Biochemist: The target is a DNA base-flipping protein, with this sequence: MSDQNNFSQRVWQIIAAIPPGKVITYGDVAQLAGSPRAARQVGGVLRRLPEGSKLPWFRVINRHGRISLQGDDLFRQRDALEAEGIEVSDVGEIELEKYRWQI

The starting minibinder is: SSDAGLSPGERRERLLRRLQRMQARVDAIMFGVVAMQLRDMKQARRELEAAGAPEEEISRVVGEVQRRYGPVLERLDARLGDLERQIAPLQ

The predicted pose of the binder on its target:
Amino acid sequence: MSDQNNFSQRVWQIIAAIPPGKVITYGDVAQLAGSPRAARQVGGVLRRLPEGSKLPWFRVINRHGRISLQGDDLFRQRDALEAEGIEVSDVGEIELEKYRWQI
Amino acid sequence: SSDAGLSPGERRERLLRRLQRMQARVDAIMFGVVAMQLRDMKQARRELEAAGAPEEEISRVVGEVQRRYGPVLERLDARLGDLERQIAPLQ
């Protein structure tokens, strides 16, 4: 995949702008990137991030207020969110109304 | 004319390069529009917070700023889709 695909670059610039302690949804990112129906593609961009990326990928959750990753990845995302003061349930649920980035 | 001496393969390659340059330009414009969208949304929030506006008003106004960029981003996204469809068979 070419890293000159500017959808990926637009996703990166949006996610880099999410403040600590806030979250947004995959759909929110897609809409801000100018491709409102591309929420699944946002997930693909995040899965392809290199190991050790400093991009705050963990601040993106699904429209139901839940971490969509499973297993060790769920725990990794939960731990990162909790380190920023975001309350996450044992099953990966987050109160969107409380933590959603109100840009 | 510069096309008169070109083989079919050379014409295809010339067209491909032209389409790729157009794609790169549209990509760069769209990246800049997303940046302006984010900047304007953040600025609107800062101004309303400084004015003491309630969060409900801030969210509404920021959403309006975001929506102003919708049509231009949608048109640019459609243009990228058209270019991708033209480029794919040339590769």
């Amino acid at each position: 995949m070419s890293d000159q695909n500017n959808f990926s670059q637009r996703v990166w610039q949006i996610i880099a702008a999410i403040p600590p302690g806030k979250v947004i949804t995959y759909g929110d990112v897609a809409q801000l990137a100018g491709s409102p129906r591309a929420a699944r593609q946002v997930g693909g961009v995040l899965r392809r991030l290199p190991e050790g990326s400093k991009l705050p990928w963990f601040r993106v959750i699904n429209r139901h207020g839940r971490i969509s990753l499973q297993g060790d990845d769920l725990f990794r995302q939960r731990d990162a969110l909790e380190a920023e003061g975001i309350e996450v349930s044992d099953v990966g649920e987050i109160e969107l109304e409380k933590y959603r980035w109100q840009i | 004319s510069s096309d008169a001496g070109l083989s079919p393969g050379e014409r295809r390659e010339r067209l491909l390069r032209r389409l790729q340059r157009m794609q790169a330009r549209v990509d760069a414009i769209m990246f800049g529009v997303v940046a302006m969208q984010l900047r304007d949304m953040k600025q609107a929030r800062r101004e309303l917070e400084a004015a003491g506006a309630p969060e409900e008003e801030i969210s509404r106004v920021v959403g309006e700023v975001q929506r102003r960029y919708g049509p231009v981003l949608e048109r640019l996204d459609a243009r990228l889709g058209d270019l991708e469809r033209q480029i794919a068979p040339l590769q």

All structures and binding outcomes here are predictions, with no experiment behind them.

Where does the binder candidate F31I/V34L stand relative to the starting design?

Structural biologist: Far behind in predicted binding. On the binder's first helix, F31 originally rests against target Q9 and Q13, and V34 against target Q13, I14 and A33. The candidate has no reliable pose, perhaps because the reshaped side chains fit this patch poorly.

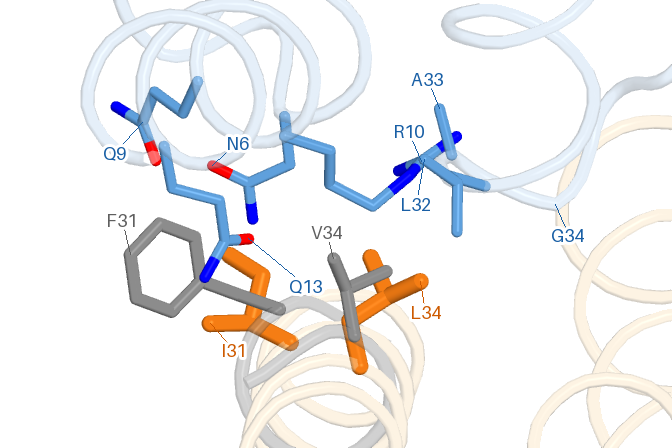
F31I/V34L overlaid on the parent's pose near target Q9, Q13 and A33, with old side chains gray, new ones orange and target residues blue. Each close-up shows one of several predicted models, with close polar atoms joined by dashes; the text counts only contacts that most of the models share.

Biochemist: Does V62E/D77L leave predicted binding unchanged?

Structural biologist: No, it falls sharply, with no convincing placement. On the parent's second helix, V62 touches target I103 and D77 hydrogen-bonds to target S35. Glutamate puts charge beside a hydrophobic residue, and leucine cannot make that bond; either could matter.

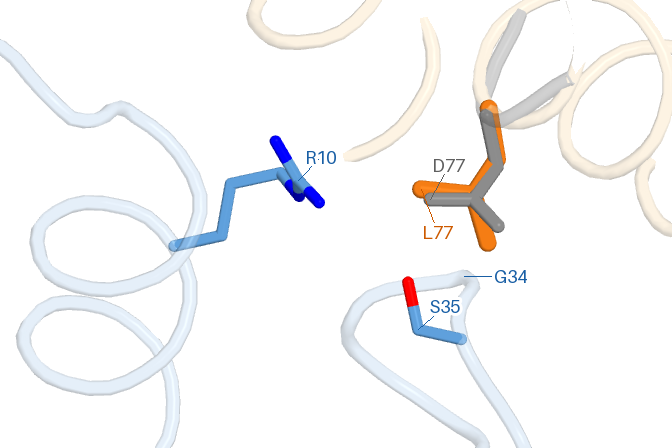
D77L overlaid on the parent's pose near target R10, G34 and S35.

Biochemist: True or false: D27H/V34H strengthens predicted binding.

Structural biologist: False; it gets much weaker. The parent's D27, on the first helix, lies against target N6. The candidate's position is uncertain, but a polar ring may be a poor substitute for valine beside target I14 and A33.

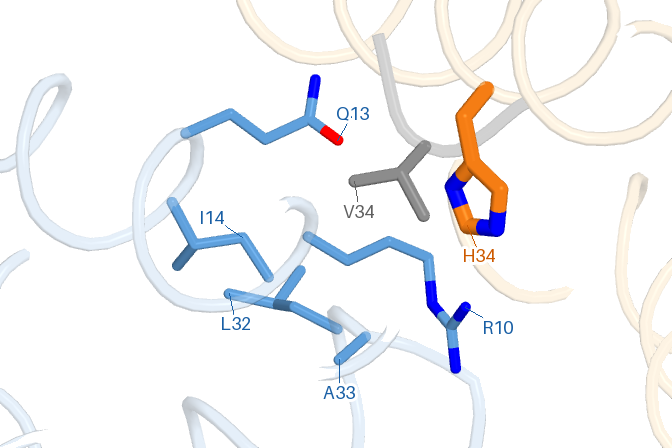
V34H overlaid on the parent's pose near target Q13, I14 and A33.

Biochemist: Does V34W/D77S make the modelled binder less effective?

Structural biologist: Yes, far less, and it finds no clear pose. Tryptophan may crowd the spot that binder V34 fills, while serine may be too short to reach target S35.

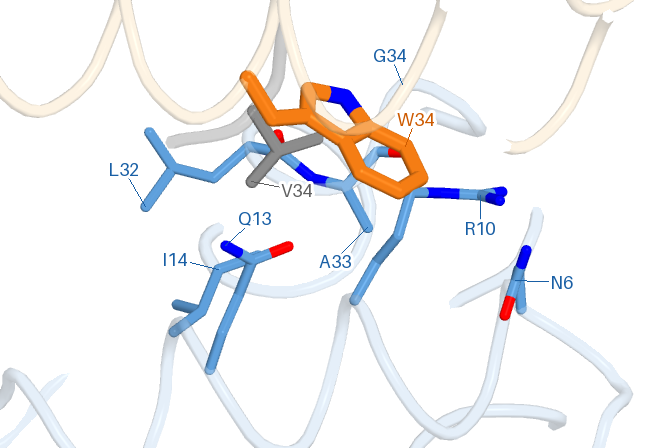
V34W overlaid on the parent's pose near target R10, Q13, I14 and A33.

Biochemist: Can I order D27Q/R45K without expecting to lose binding?

Structural biologist: No, binding is predicted to drop steeply, with no dependable pose. The parent's R45, on the first helix, lies against target Q102 and I103 and hydrogen-bonds to their backbone. Lysine keeps the charge but lacks arginine's spread of donors, and glutamine may also disturb the contact with target N6.

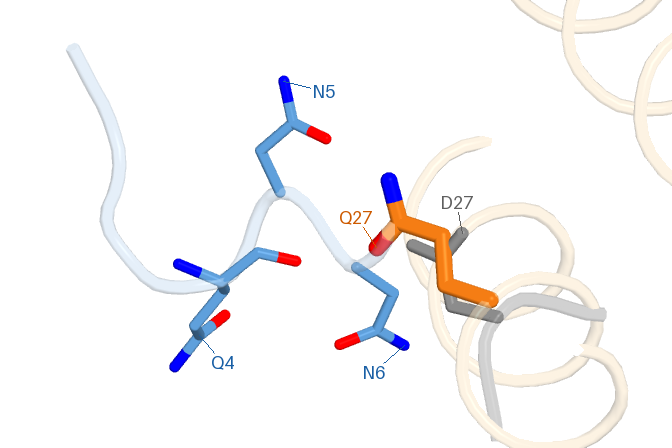
D27Q overlaid on the parent's pose near target Q4, N5 and N6.

Biochemist: Where does D27K/D77N stand against the parent?

Structural biologist: Far behind, by prediction, and its placement is unresolved. The binder gives up the acidic groups that meet target N6 and S35. A more positive surface might be unwelcome near target R10.

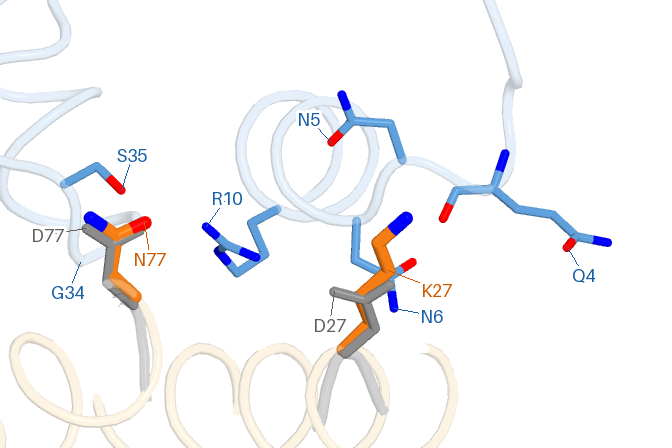
D27K/D77N overlaid on the parent's pose near target N6, R10 and S35.

Biochemist: Is computed binding unchanged by F31A/V34M?

Structural biologist: No, it goes down a long way. Alanine removes the ring that covers target Q9 and Q13, and methionine puts a long, flexible chain where compact valine meets target I14. No trustworthy pose emerges, and the effects cannot be separated.

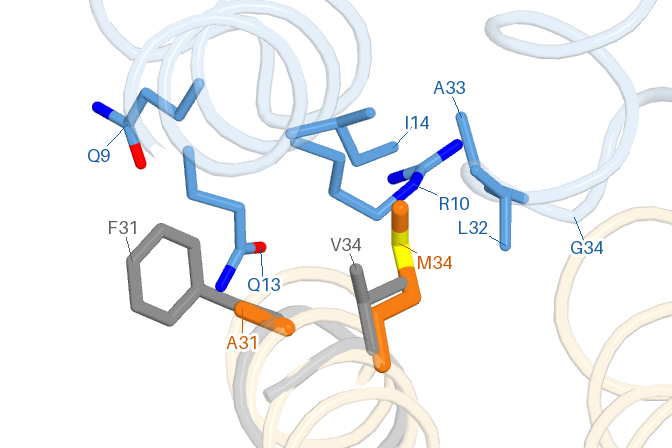
F31A/V34M overlaid on the parent's pose near target Q9, Q13 and I14.

Biochemist: True or false: M41W/Q66H improves modelled binding.

Structural biologist: False; it weakens greatly, leaving no settled pose. In the parent, first-helix M41 touches target L32 and I103, and second-helix Q66 also meets that leucine. Rigid rings may fit there less well than flexible chains.

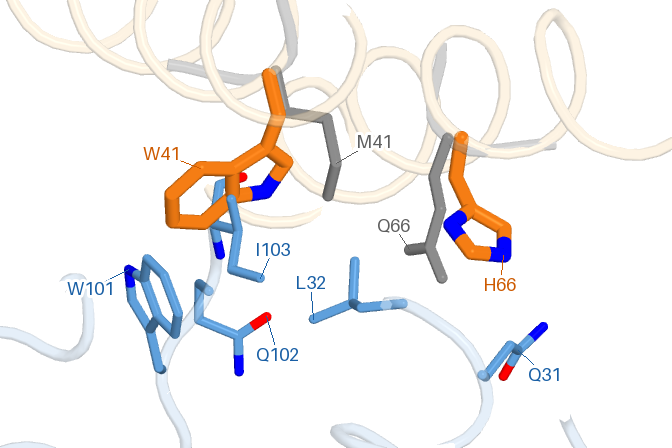
M41W/Q66H overlaid on the parent's pose near target L32, W101 and I103.

Biochemist: Does D40E/P71A make the binder less effective in the predictions?

Structural biologist: No, far more effective, and this becomes the parent. Neither binder position touches the target consistently before or after, so their contacts don't explain it. Replacing proline may steady the second helix, and glutamate generally suits a helix better than aspartate, which could help the first. Neither mutation can be credited alone.

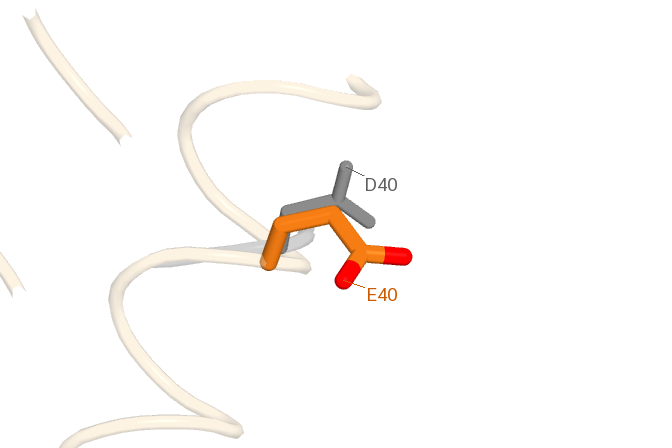
D40E on the binder, with no target residue close enough to be drawn.

Biochemist: Can I add F31D/M41Q and expect binding to hold?

Structural biologist: No, expect a large loss, with no clear docking position. In this parent, F31 contacts target Q9 and Q13, and its backbone hydrogen-bonds to the latter, while M41 meets target L32 and I103. Polar replacements probably sacrifice useful packing.

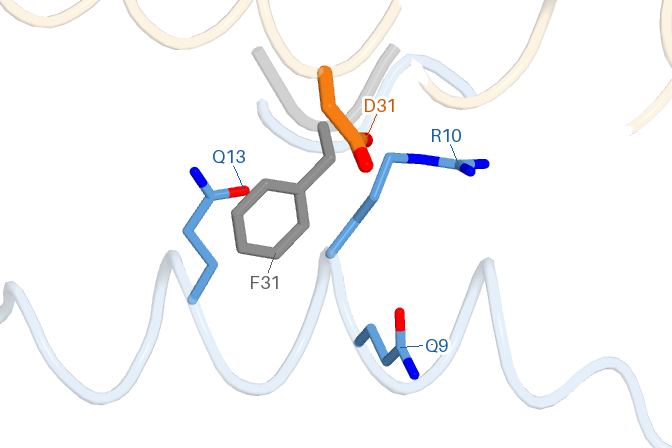
F31D overlaid on the parent's pose near target Q9, R10 and Q13.

Biochemist: How does A35S/K42I compare with the parent?

Structural biologist: It comes out ahead in predicted binding, so both mutations are carried forward with D40E/P71A. On the binder's first helix, A35 only grazes target Q13, and K42 only grazes target I103. Now binder S35 makes a backbone hydrogen bond to target Q13, and binder I42 sits against target W101. Isoleucine plausibly suits that aromatic surface, though either mutation could supply the gain.

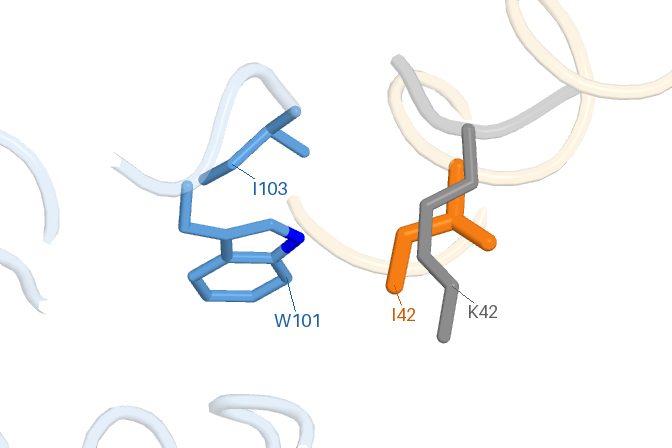
K42I beside target W101 and I103.

Biochemist: Does D27N/R45L leave expected binding as it is?

Structural biologist: No, it drops heavily, and the pose becomes uncertain. The parent's D27 now hydrogen-bonds to target N6, and its R45 to the backbone of target Q102. Asparagine may alter the former bond, and leucine's side chain cannot make the latter.

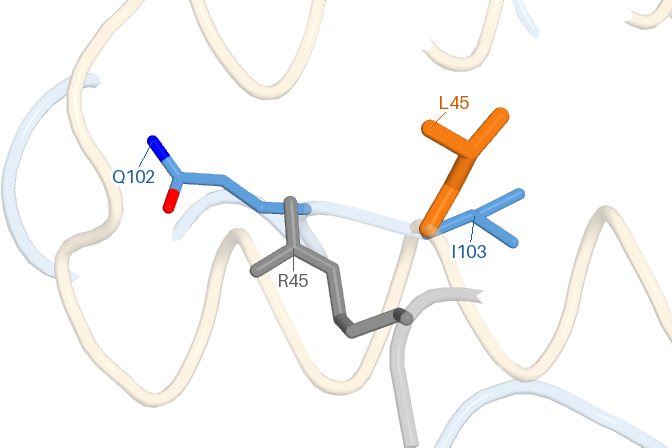
R45L overlaid on the parent's pose near target Q102 and I103.

Biochemist: True or false: L73G/E74M strengthens computed binding.

Structural biologist: False; it is much weaker. On the binder's second helix, position 73 loses its contact with target G34, while position 74 has no lasting contact either way. Binder F31, V34 and Q66 also lose touch with target Q9, A33 and L32, respectively. Glycine may loosen the helix and so unsettle the wider interface.

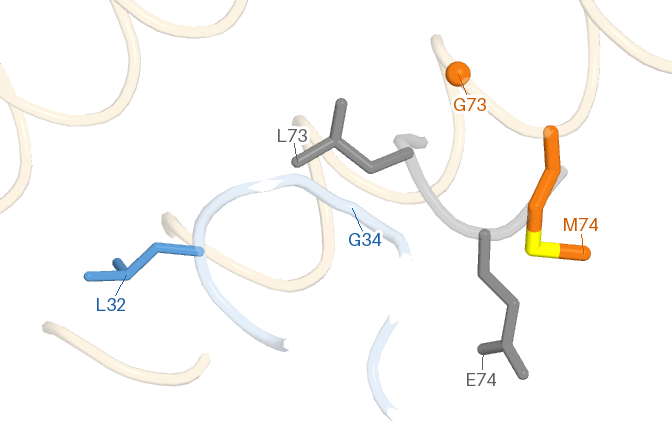
L73G/E74M near target L32 and G34.

Biochemist: Is F31A/D77E predicted to bind less effectively?

Structural biologist: Yes, less effectively. Binder A31 keeps the backbone hydrogen bond to target Q13 but loses the ring's packing against target Q9 and Q13, and binder S35 loses its bond. Binder D77 only brushes the target in this parent, whereas E77 forms a salt bridge with target R10. That apparently cannot offset the losses.

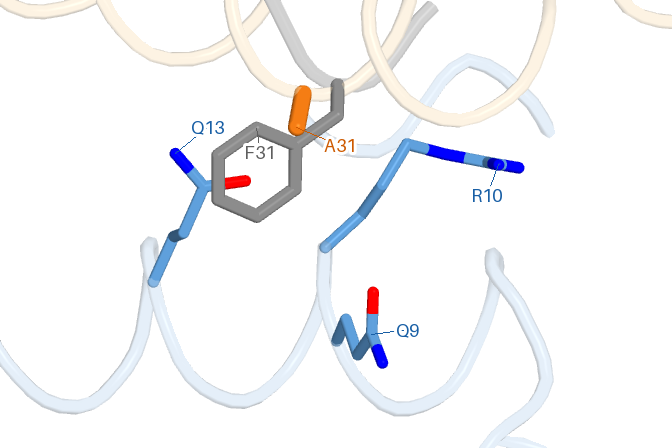
F31A beside target Q9, R10 and Q13.

Biochemist: Could I order R45W/D77T without a predicted loss of binding?

Structural biologist: No, the predicted loss is large, with no credible pose. Tryptophan probably cannot reproduce arginine's reach to the backbone of target Q102. Threonine replaces a marginal contact, but its branching could also strain the second helix.

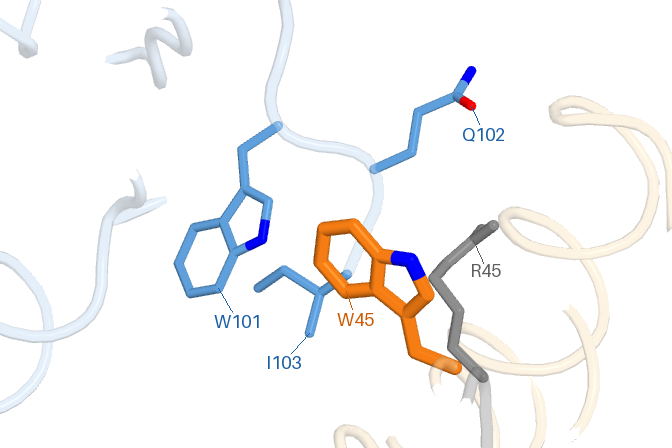
R45W overlaid on the parent's pose near target W101, Q102 and I103.

Biochemist: Where does L38F/D77Y land relative to the parent?

Structural biologist: Far behind in modelled binding, without a reliable placement. The parent's L38, on the first helix, nestles against target I14 and L32. Phenylalanine is also hydrophobic but may be too broad there, and tyrosine adds bulk of its own.

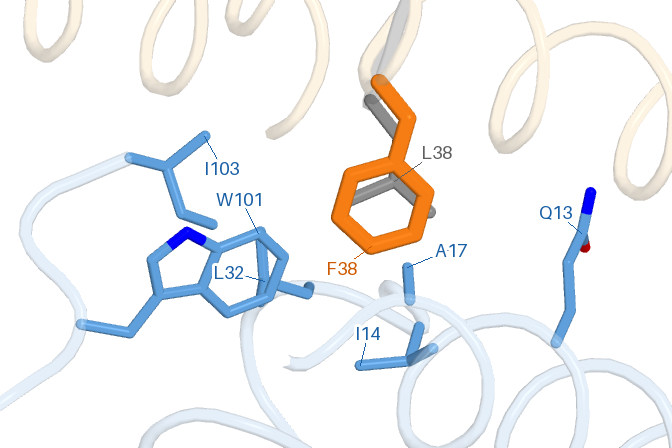
L38F with target I14, L32, W101 and I103.

Biochemist: Does predicted binding stay the same with V34L/D77L?

Structural biologist: No, it falls a long way, and no pose is well supported. The parent's V34 sits among target R10, Q13, I14 and A33. Both candidates containing V34L fare badly, suggesting that valine's shape matters, though each carries another mutation.

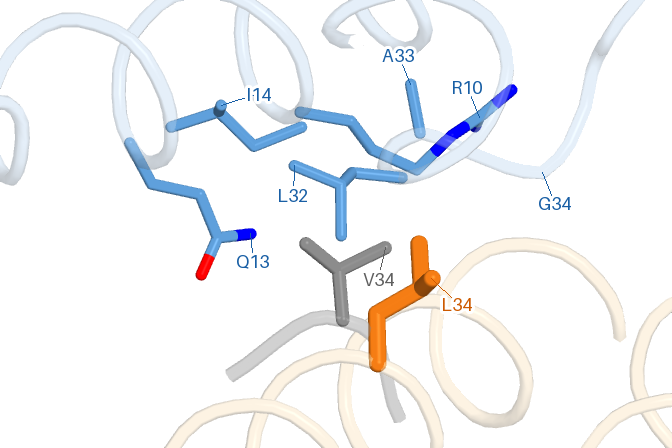
V34L overlaid on the parent's pose near target R10, Q13, I14 and A33.

Biochemist: True or false: V34F/Q37M increases expected binding.

Structural biologist: False; it gets weaker. Binder F34 keeps valine's partners and adds target L32, so a larger residue can be accommodated. However, first-helix Q37 hydrogen-bonds to the backbone of target L32, and M37 merely skims that residue. Binder L38 and I42 gain contacts with target Q13 and I103, but binder D27 and M30 lose their packing against target N6 and R10. Binder S35 also loses its bond, and binder D77 nears the like-charged target D3. The interface seems to shift at a net cost.

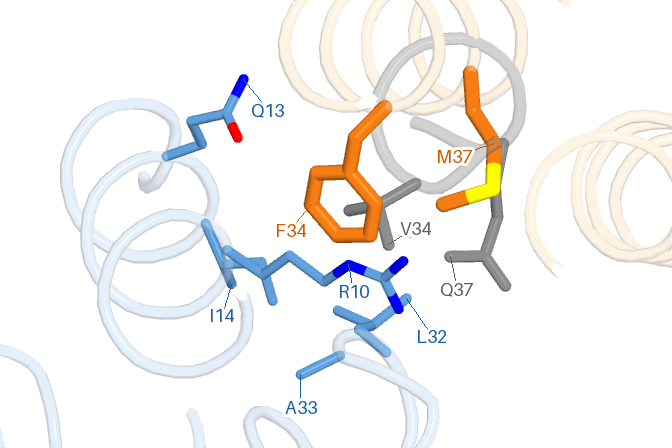
V34F/Q37M beside target R10, Q13, I14, L32 and A33.

Biochemist: Does M30E/E84R render the modelled binder less effective?

Structural biologist: Yes, far less. On the binder's first helix, E30 keeps methionine's contact with target R10 and adds a salt bridge, and binder D77 pairs with that arginine too. On the second, R84 removes a like-charge approach to target D3 but finds no steady partner. Binder V34 loses target A33, yet these contacts don't readily explain so large a drop.

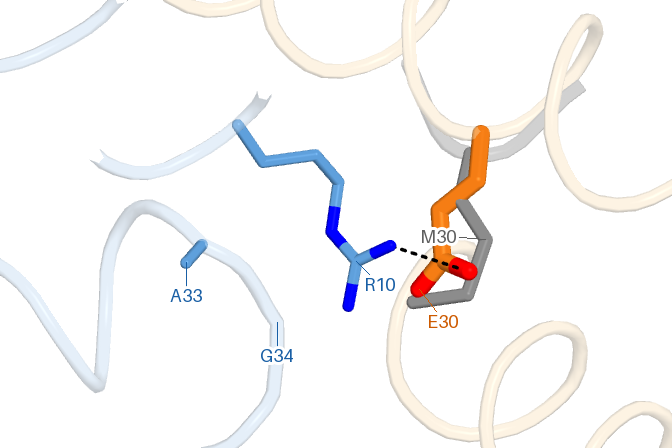
M30E beside target R10, A33 and G34.

Biochemist: Which design is best overall?

Structural biologist: The one carrying A35S/D40E/K42I/P71A, which has a confidently modelled interface and is predicted to bind far better than the start. Its sequence is: SSDAGLSPGERRERLLRRLQRMQARVDAIMFGVVSMQLREMIQARRELEAAGAPEEEISRVVGEVQRRYGAVLERLDARLGDLERQIAPLQ

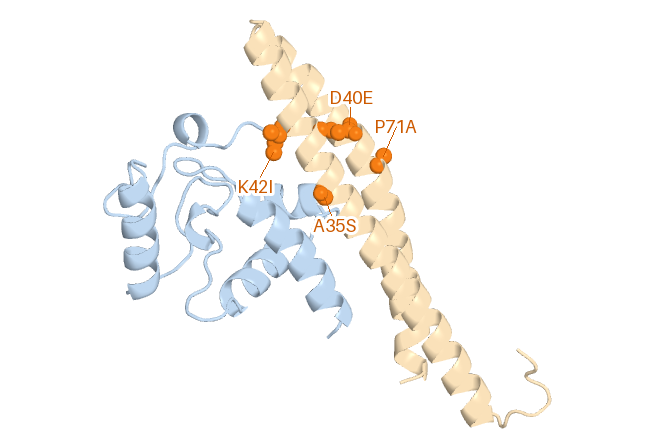
The whole final complex, with the target pale blue, the binder pale orange and the side chains that differ from the start as orange spheres.

Biochemist: What does this target want from a binder?

Structural biologist: The predictions favor a hydrophobic stripe along the binder's first helix: M30 against target R10, aromatic F31 over target Q9 and Q13, compact V34 and aliphatic L38 around target I14, flexible M41 at target L32 and I103, and I42 on target W101. From the second helix, binder V62, Q66 and L73 meet target I103, L32 and G34, respectively.

They also favor hydrogen bonds along that stripe: binder D27 to target N6, the binder backbone at F31 and S35 to target Q13, and the long donors Q37 and R45 to the target backbone at L32 and Q102. Helix-friendly residues away from the interface, such as binder E40 and A71, appear helpful.

They argue against enlarging binder V34, L38 or M41, removing its F31 ring, replacing its R45, or placing proline or glycine within its second helix. New salt bridges to target R10 bring no net gain in the candidates that form them. Because the mutations all come in pairs, each single-position preference remains an inference.